Mutating a minibinder against a Paenibacillaceae helix-turn-helix protein

The target is a helix-turn-helix domain-containing protein from Paenibacillaceae.

Target sequence: MEKENDPGIITDSELLGLIEAAKKKDPTAMLKLIELYKEDIVRISNFIYMPTEDAISAITLEFLESILKAESSSGE

Starting binder sequence: SFSEKFKKEAKDFARDLAKKRGVSPDEVVKLTDDIIEYYEKPGASVRAPLMIYLPIIVIAIALSVKKNN

Every structure and outcome here comes from computational prediction, and none from measurement.

1. Q: The starting binder, our first baseline, has no reliably modelled position on the target. Should a variant with F13N and D16Y in helix 1 and L50W in helix 3 bind worse than this baseline?

A: Yes, it is predicted to bind worse, so the baseline stays. The variant cannot be placed reliably either, leaving no contacts to explain the drop.

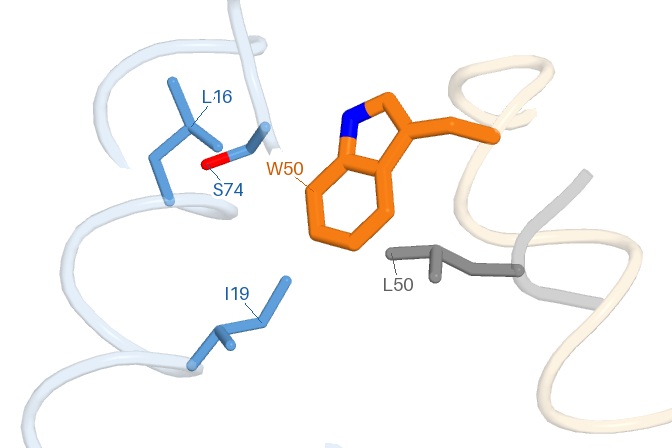
L50W near target Leu16, Ile19 and Ser74, with the old binder laid onto the new pose; close-ups show the old side chain gray, the new one orange and target residues blue. In every panel, a dashed line is a polar contact in that particular model; the text goes by what most predictions agree on, which may be fewer bonds.

2. Q: Weaker or stronger: the binder with E9I and K20A, which remove charges from helix 1, and L50I in helix 3?

A: Weaker, by prediction. Neither design docks convincingly, so the cause remains open.

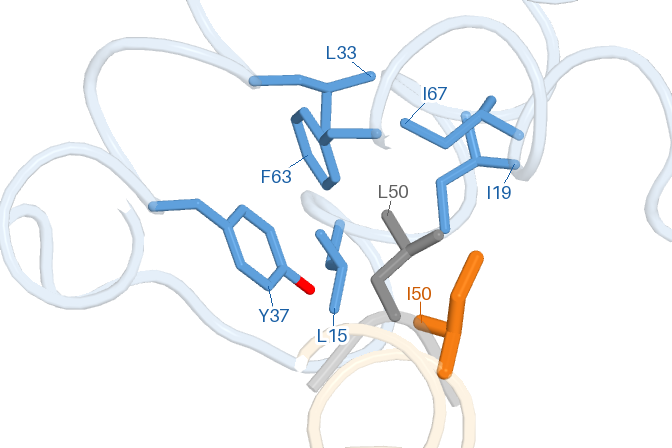
L50I with target Leu15, Ile19, Leu33, Tyr37, Phe63 and Ile67.

3. Q: True or false: F13I and D16E in helix 1, with L50K in helix 3, would boost the binder's predicted affinity.

A: False; it goes down. Lysine puts a charge in place of a hydrophobic side chain, but without a dependable complex, no one mutation can be blamed.

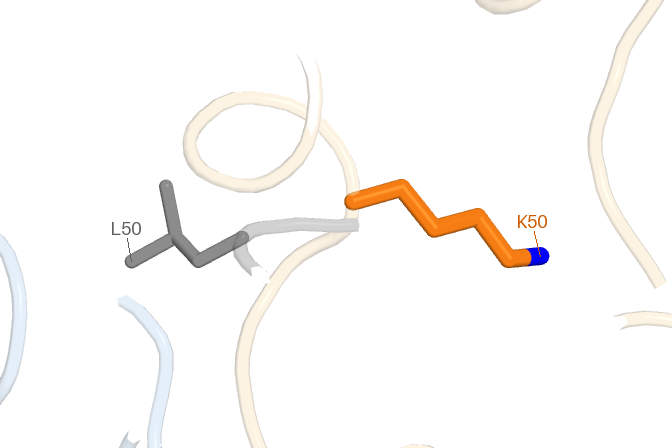
L50K, with the old binder laid onto the new pose and no target residue near enough to draw.

4. Q: L54W, V58I and A62N each enlarge a side chain on binder helix 3. Is this variant expected to bind better or worse than the baseline?

A: Worse; predicted binding drops. The added bulk may be hard to accommodate, though the placement is still too uncertain to show this.

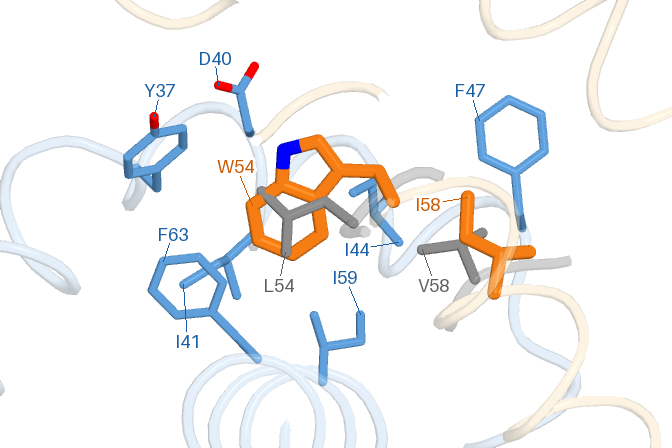
L54W and V58I with target Tyr37, Asp40, Ile41, Ile44, Phe47, Ile59 and Phe63.

5. Q: Imagine the starting binder with R21Y in helix 1, S45N in a loop and L54I in helix 3. How would its affinity compare?

A: Predicted affinity is higher, and this variant becomes the baseline. A defined interface now appears. Binder Tyr21 hydrogen-bonds to target Glu62 and rests against it, while binder Ile54 nestles among target Tyr37, Ile41, Ile44 and Phe63, a hydrophobic patch suited to an aliphatic side chain. Binder Asn45 makes no lasting contact. Tyr21 and Ile54 are plausible contributors, but their effects are not separated.

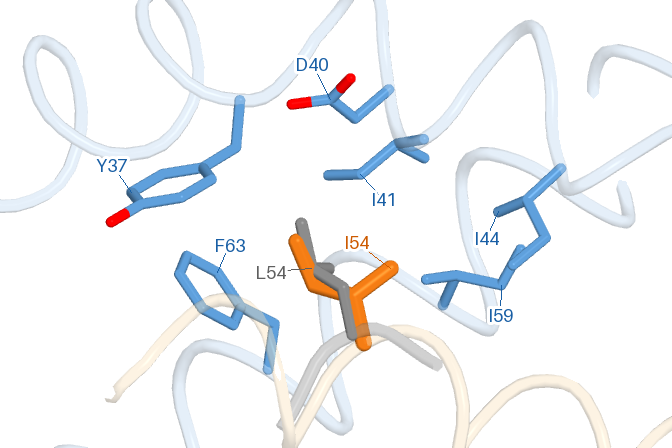
L54I with target Tyr37, Asp40, Ile41, Ile44, Ile59 and Phe63.

6. Q: Binder Arg47, in helix 3, only grazes target Leu15. Should the R47E variant bind worse than the baseline?

A: Yes, it is predicted to bind worse, and its placement becomes uncertain. The nearby target surface includes acidic residues such as Asp12, which may favor arginine and repel glutamate.

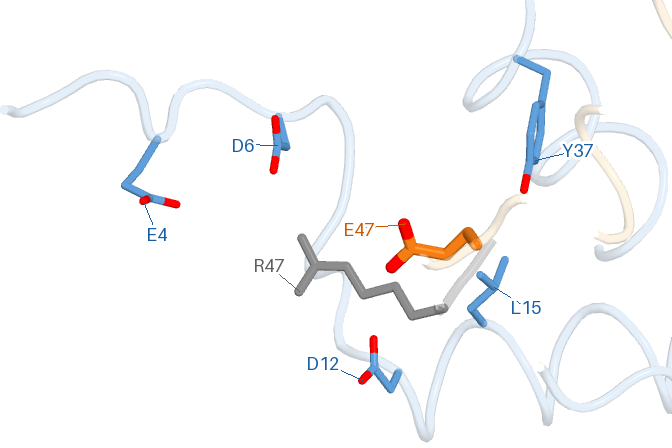
R47E with target Glu4, Asp6, Asp12, Leu15 and Tyr37.

7. Q: Binder Pro55 lies within helix 3, against target Ile44. Weaker or stronger: the binder with P55I?

A: Much stronger in the prediction, and P55I joins the baseline. Ile55 meets the same target residue, Ile44. Proline lacks the backbone NH needed for helical hydrogen bonding, so replacing it probably steadies the helix while preserving a hydrophobic contact.

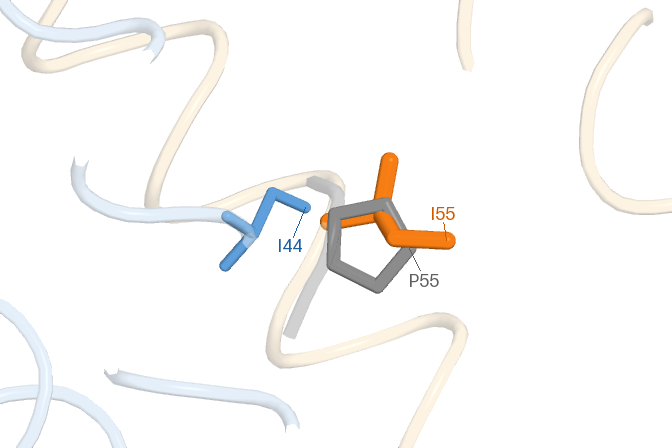
P55I beside target Ile44.

8. Q: Binder Phe6 (helix 1) and Pro49 (helix 3) have no consistent target contact, and Leu17 (helix 1) just brushes target Glu62. True or false: F6T, L17N and P49N would boost predicted affinity.

A: False; it falls sharply, and the binder no longer docks reliably. These residues offer little direct contact to lose, so the polar replacements may instead disturb the binder's own fold.

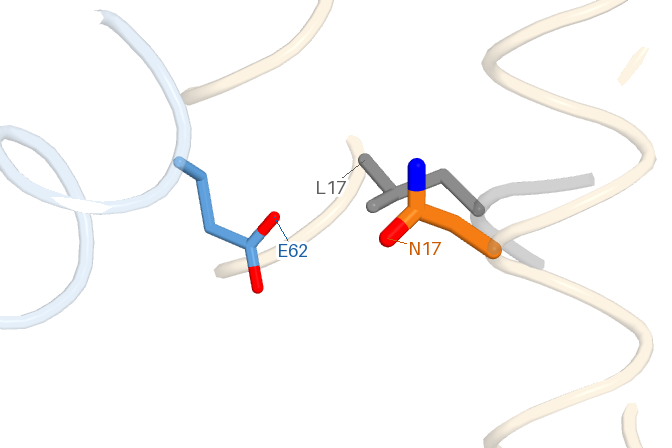
L17N near target Glu62, with the variant laid onto the earlier design's pose.

9. Q: On binder helix 3, Met51 lies against target Tyr37 and Asp40, and Ile61 against target Ile48 and Ala58. Binder Glu9 has no regular target partner. Does a variant with E9K, M51R and I61K bind better or worse?

A: Far worse, as computed, with no trustworthy pose. A likely cost is burying charged side chains where nonpolar ones sit, although the mutations are not tested apart.

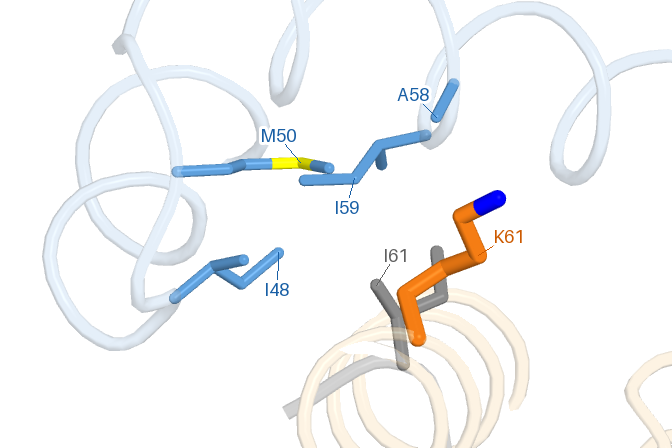
I61K with target Ile48, Met50, Ala58 and Ile59.

10. Q: On binder helix 3, Tyr53 contacts target Ser66; Ile54 contacts target Tyr37, Ile41 and Phe63; and Ile61 contacts target Ile48 and Ala58. Imagine a version differing only by Y53I, I54L and I61L. How would its affinity compare?

A: Predicted affinity is roughly unchanged, and the baseline stays. Both leucines keep the old partners, with Leu61 adding target Ile59, while Ile53 only skims Ser66. Binder Val46 and Arg47 gain packing against target Leu16 and Leu15 respectively, but binder Ile55 loses target Ile44. Leucine matches isoleucine in size and hydrophobicity, and the gains and losses may cancel.

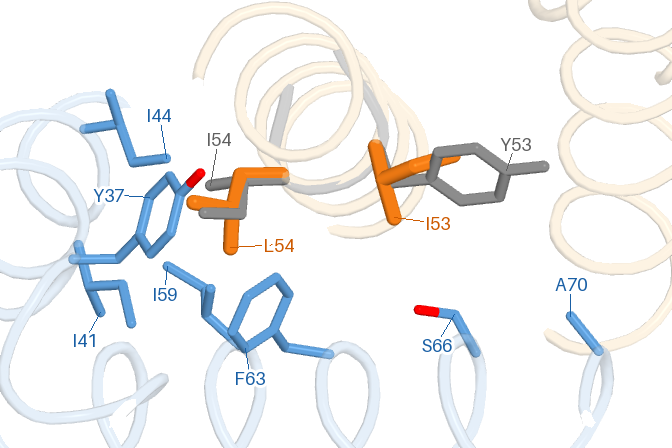
I54L and Y53I with target Tyr37, Ile41, Ile44, Ile59, Phe63, Ser66 and Ala70.

11. Q: Binder Phe6, in helix 1, makes no persistent contact with the target. True or false: F6Q alone would boost predicted affinity.

A: False; it drops steeply, and the complex becomes ill defined. Interface contacts do not explain this. The aromatic ring may help hold the binder's helices together in a way that polar glutamine cannot.

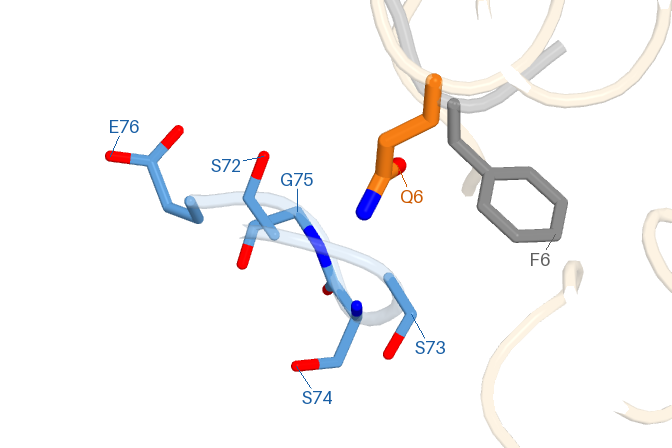
F6Q near target Ser72 through Glu76, with the variant laid onto the earlier design's pose.

12. Q: Binder Lys20, in helix 1, forms salt bridges with target Glu62 and Glu65. In helix 3, Arg47 now leans on target Tyr37 and hydrogen-bonds to it through its own backbone, while Ile61 meets target Ile48 and Ala58. Should a variant with K20R, R47G and I61M bind worse than the baseline?

A: Yes, much worse, by prediction. Arg20 bridges only to Glu62, and Gly47 keeps the backbone bond but has no side chain to cover Tyr37. Met61 retains its partners and also reaches target Ile59 and Glu62. The losses, perhaps along with glycine's flexibility in a helix, seem to outweigh that wider reach.

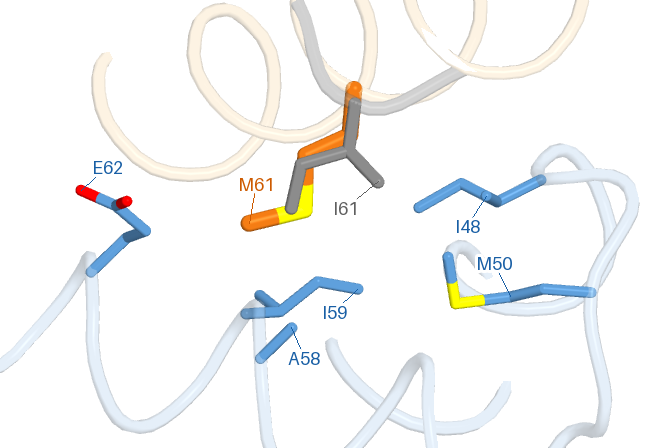
I61M with target Ile48, Met50, Ala58, Ile59 and Glu62.

13. Q: Binder Ile55 touches target Ile44, binder Ile61 touches target Ile48 and Ala58, and binder Glu9 has no stable target contact. Weaker or stronger: the binder with E9S, I55L and I61F?

A: Far weaker in the model, with no dependable placement. A rigid phenyl ring may crowd the site that Ile61 fills, though the other mutations could also contribute.

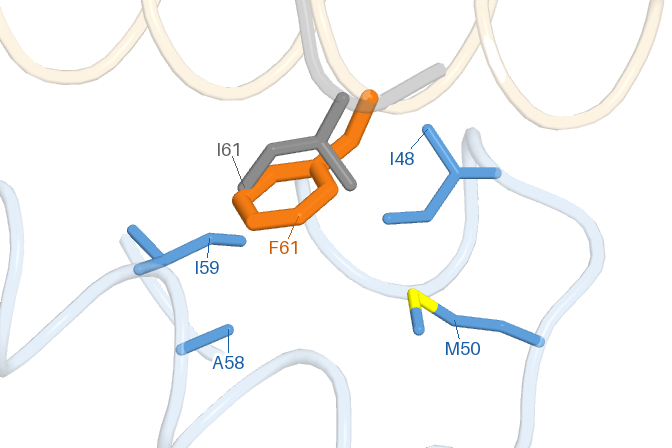
I61F with target Ile48, Met50, Ala58 and Ile59.

14. Q: Binder Arg47 has its packing and backbone bond with target Tyr37, binder Leu50 sits against target Ile19, Tyr37 and Phe63, and binder Phe6 has no regular target partner. Is the variant with F6V, R47V and L50I expected to bind the target better or worse than the baseline?

A: Far worse; predicted binding drops sharply. Val47 only brushes target Leu15 and Tyr37, without the hydrogen bond, and binder Ile55 loses target Ile44. Ile50 keeps the old contacts and adds Leu15, while Val6 still has none that last. A looser hold on Tyr37 and poorer packing inside the binder are both possible causes.

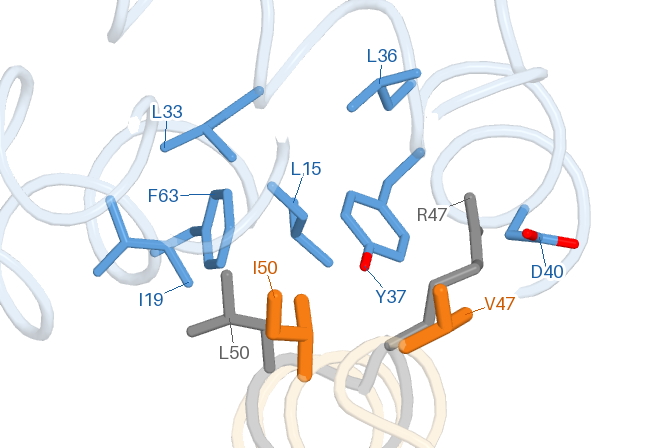
L50I and R47V with target Leu15, Ile19, Leu33, Leu36, Tyr37, Asp40 and Phe63.

15. Q: Binder Phe13, in helix 1, rests on target Ser66, whereas binder Glu4 (helix 1) and Pro42 (helix 2) lack lasting target contacts. Imagine the baseline with E4K, F13M and P42K. How would its affinity compare?

A: Predicted affinity is higher, and all three mutations are carried forward. Met13 still meets Ser66, and neither new lysine steadily engages the target. Binder Leu17 and Lys20 gain packing against target Glu62, as does binder Val46 against target Leu16. Flexible methionine may let helix 1 settle closer, or added positive charge may suit this acidic target; the variant cannot distinguish these ideas.

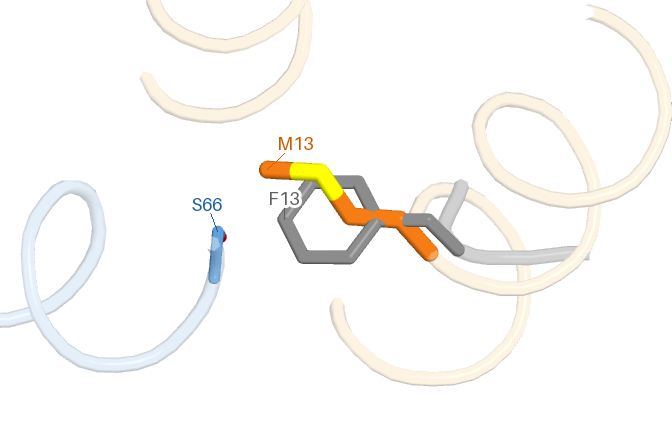
F13M beside target Ser66.

16. Q: Binder Met13 touches target Ser66, binder Tyr21 packs against and hydrogen-bonds to target Glu62, and binder Ile55 touches target Ile44. Should a variant with M13L, Y21E and I55L bind worse than the baseline?

A: Yes, it is expected to bind far worse, and no clear pose remains. Glu21 would put a negative charge beside target Glu62, making repulsion a reasonable suspect, although the two leucines may share the blame.

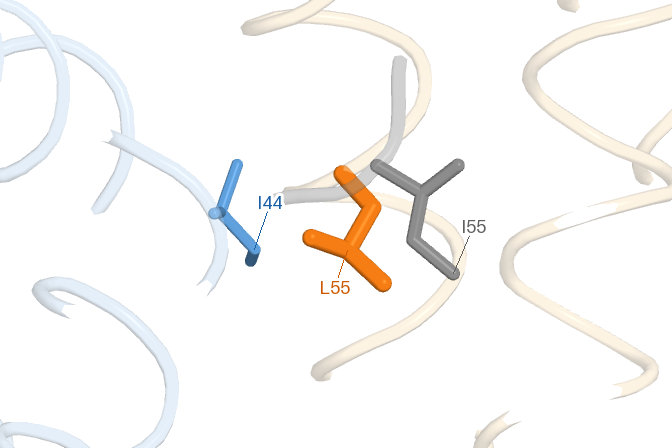
I55L beside target Ile44.

17. Q: Binder Val46, in a loop, contacts target Asp12 and Leu16. In helix 3, Ile54 meets target Tyr37, Ile41 and Phe63, and Ile55 meets target Ile44. Weaker or stronger: the binder with V46L, I54Y and I55V?

A: Much weaker, as modelled, and the docking becomes unreliable. Tyrosine may be too bulky for a patch that accommodates isoleucine or leucine. That fits the earlier decline with L54W, though neither aromatic mutation is tested alone.

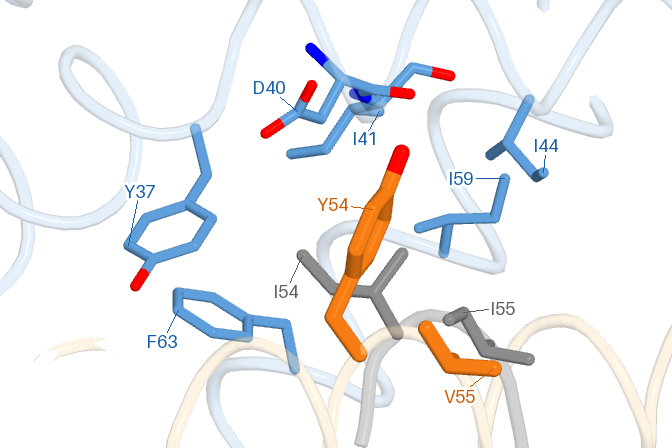
I54Y and I55V with target Tyr37, Asp40, Ile41, Ile44, Ile59 and Phe63.

18. Q: Binder Arg47 now lies against target Leu15 and Tyr37, forms a salt bridge with target Asp40, and hydrogen-bonds to the backbone of target Leu36, while its own backbone bonds to Tyr37. Further along helix 3, Met51 covers target Tyr37 and Asp40, and Ile57 covers target Ile59, Glu62 and Phe63. True or false: R47M, M51V and I57M would boost predicted affinity.

A: False; it falls greatly, and the binder has no settled position. Methionine cannot supply arginine's salt bridge or side-chain hydrogen bond, which probably matters, and the shorter Val51 or reshaped Met57 may also pack less well.

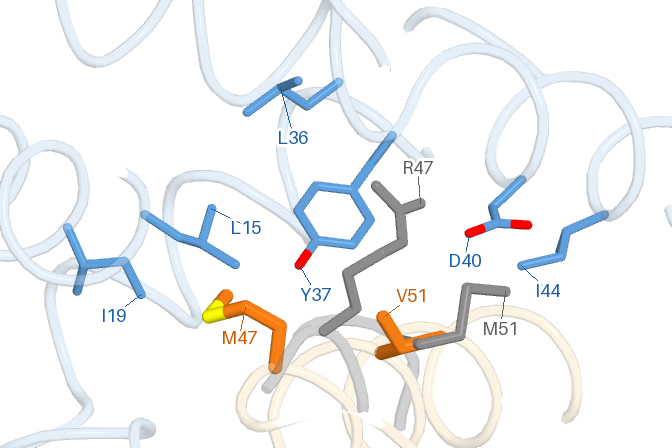
R47M and M51V with target Leu15, Ile19, Leu36, Tyr37, Asp40 and Ile44.

19. Q: Binder Ile61, in helix 3, spans target Ile48 and Ala58. Does the I61V variant bind better or worse than the baseline?

A: Far worse, by prediction. Valine, smaller by one carbon, keeps Ile48 but no longer reaches Ala58. Hydrophobicity alone seems insufficient here; the side chain apparently needs a suitable length and shape to fill the site.

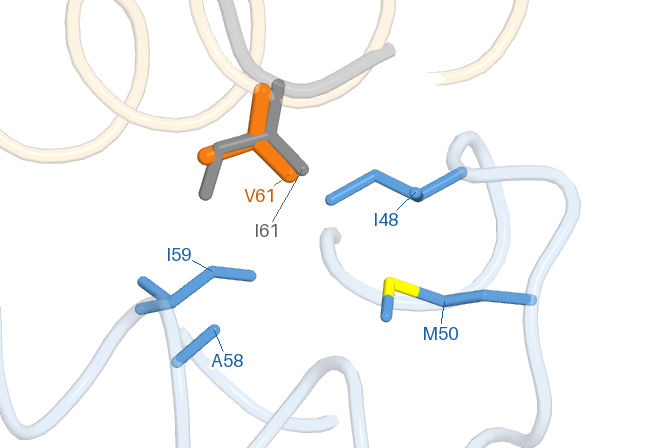
I61V with target Ile48, Met50, Ala58 and Ile59.

The best design overall is variant 15, which carries E4K, F13M, R21Y, P42K, S45N, L54I and P55I. Its interface is confidently modelled, and it is predicted to bind far better than the starting binder.

Final binder sequence: SFSKKFKKEAKDMARDLAKKYGVSPDEVVKLTDDIIEYYEKKGANVRAPLMIYIIIIVIAIALSVKKNN

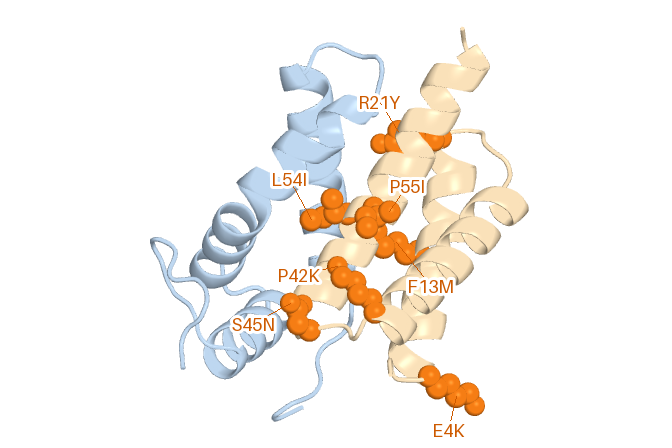
The whole final complex, with the target pale blue, the binder pale orange and side chains that differ from the start as orange spheres.

The predictions favor a binder that lays mostly aliphatic side chains from helix 3 along the target's hydrophobic face. Binder Leu50, Met51 and Ile54 gather around target Tyr37, with Leu50, Ile54 and Ile57 meeting target Phe63. Binder Ile55 and Val58 cover target Ile44, binder Ile61 spans target Ile48 and Ala58, and binder Val65 reaches target Tyr49. Single mutations strongly favor isoleucine over proline at 55 and over valine at 61, while leucine appears tolerable at 54 and 61.

Around that strip, the predictions favor positive charges and hydrogen-bond donors facing the target's acids: binder Arg47 at target Asp40, binder Lys20 at target Glu62 and Glu65, and binder Tyr21 at Glu62. They also favor keeping binder Phe6, probably for the fold. They disfavor glutamate at binder position 47 and, on the less certain evidence of combined mutations, uncharged replacements there, glutamate at 21, aromatic rings at 54 or 61, and positive charges at 50, 51 or 61.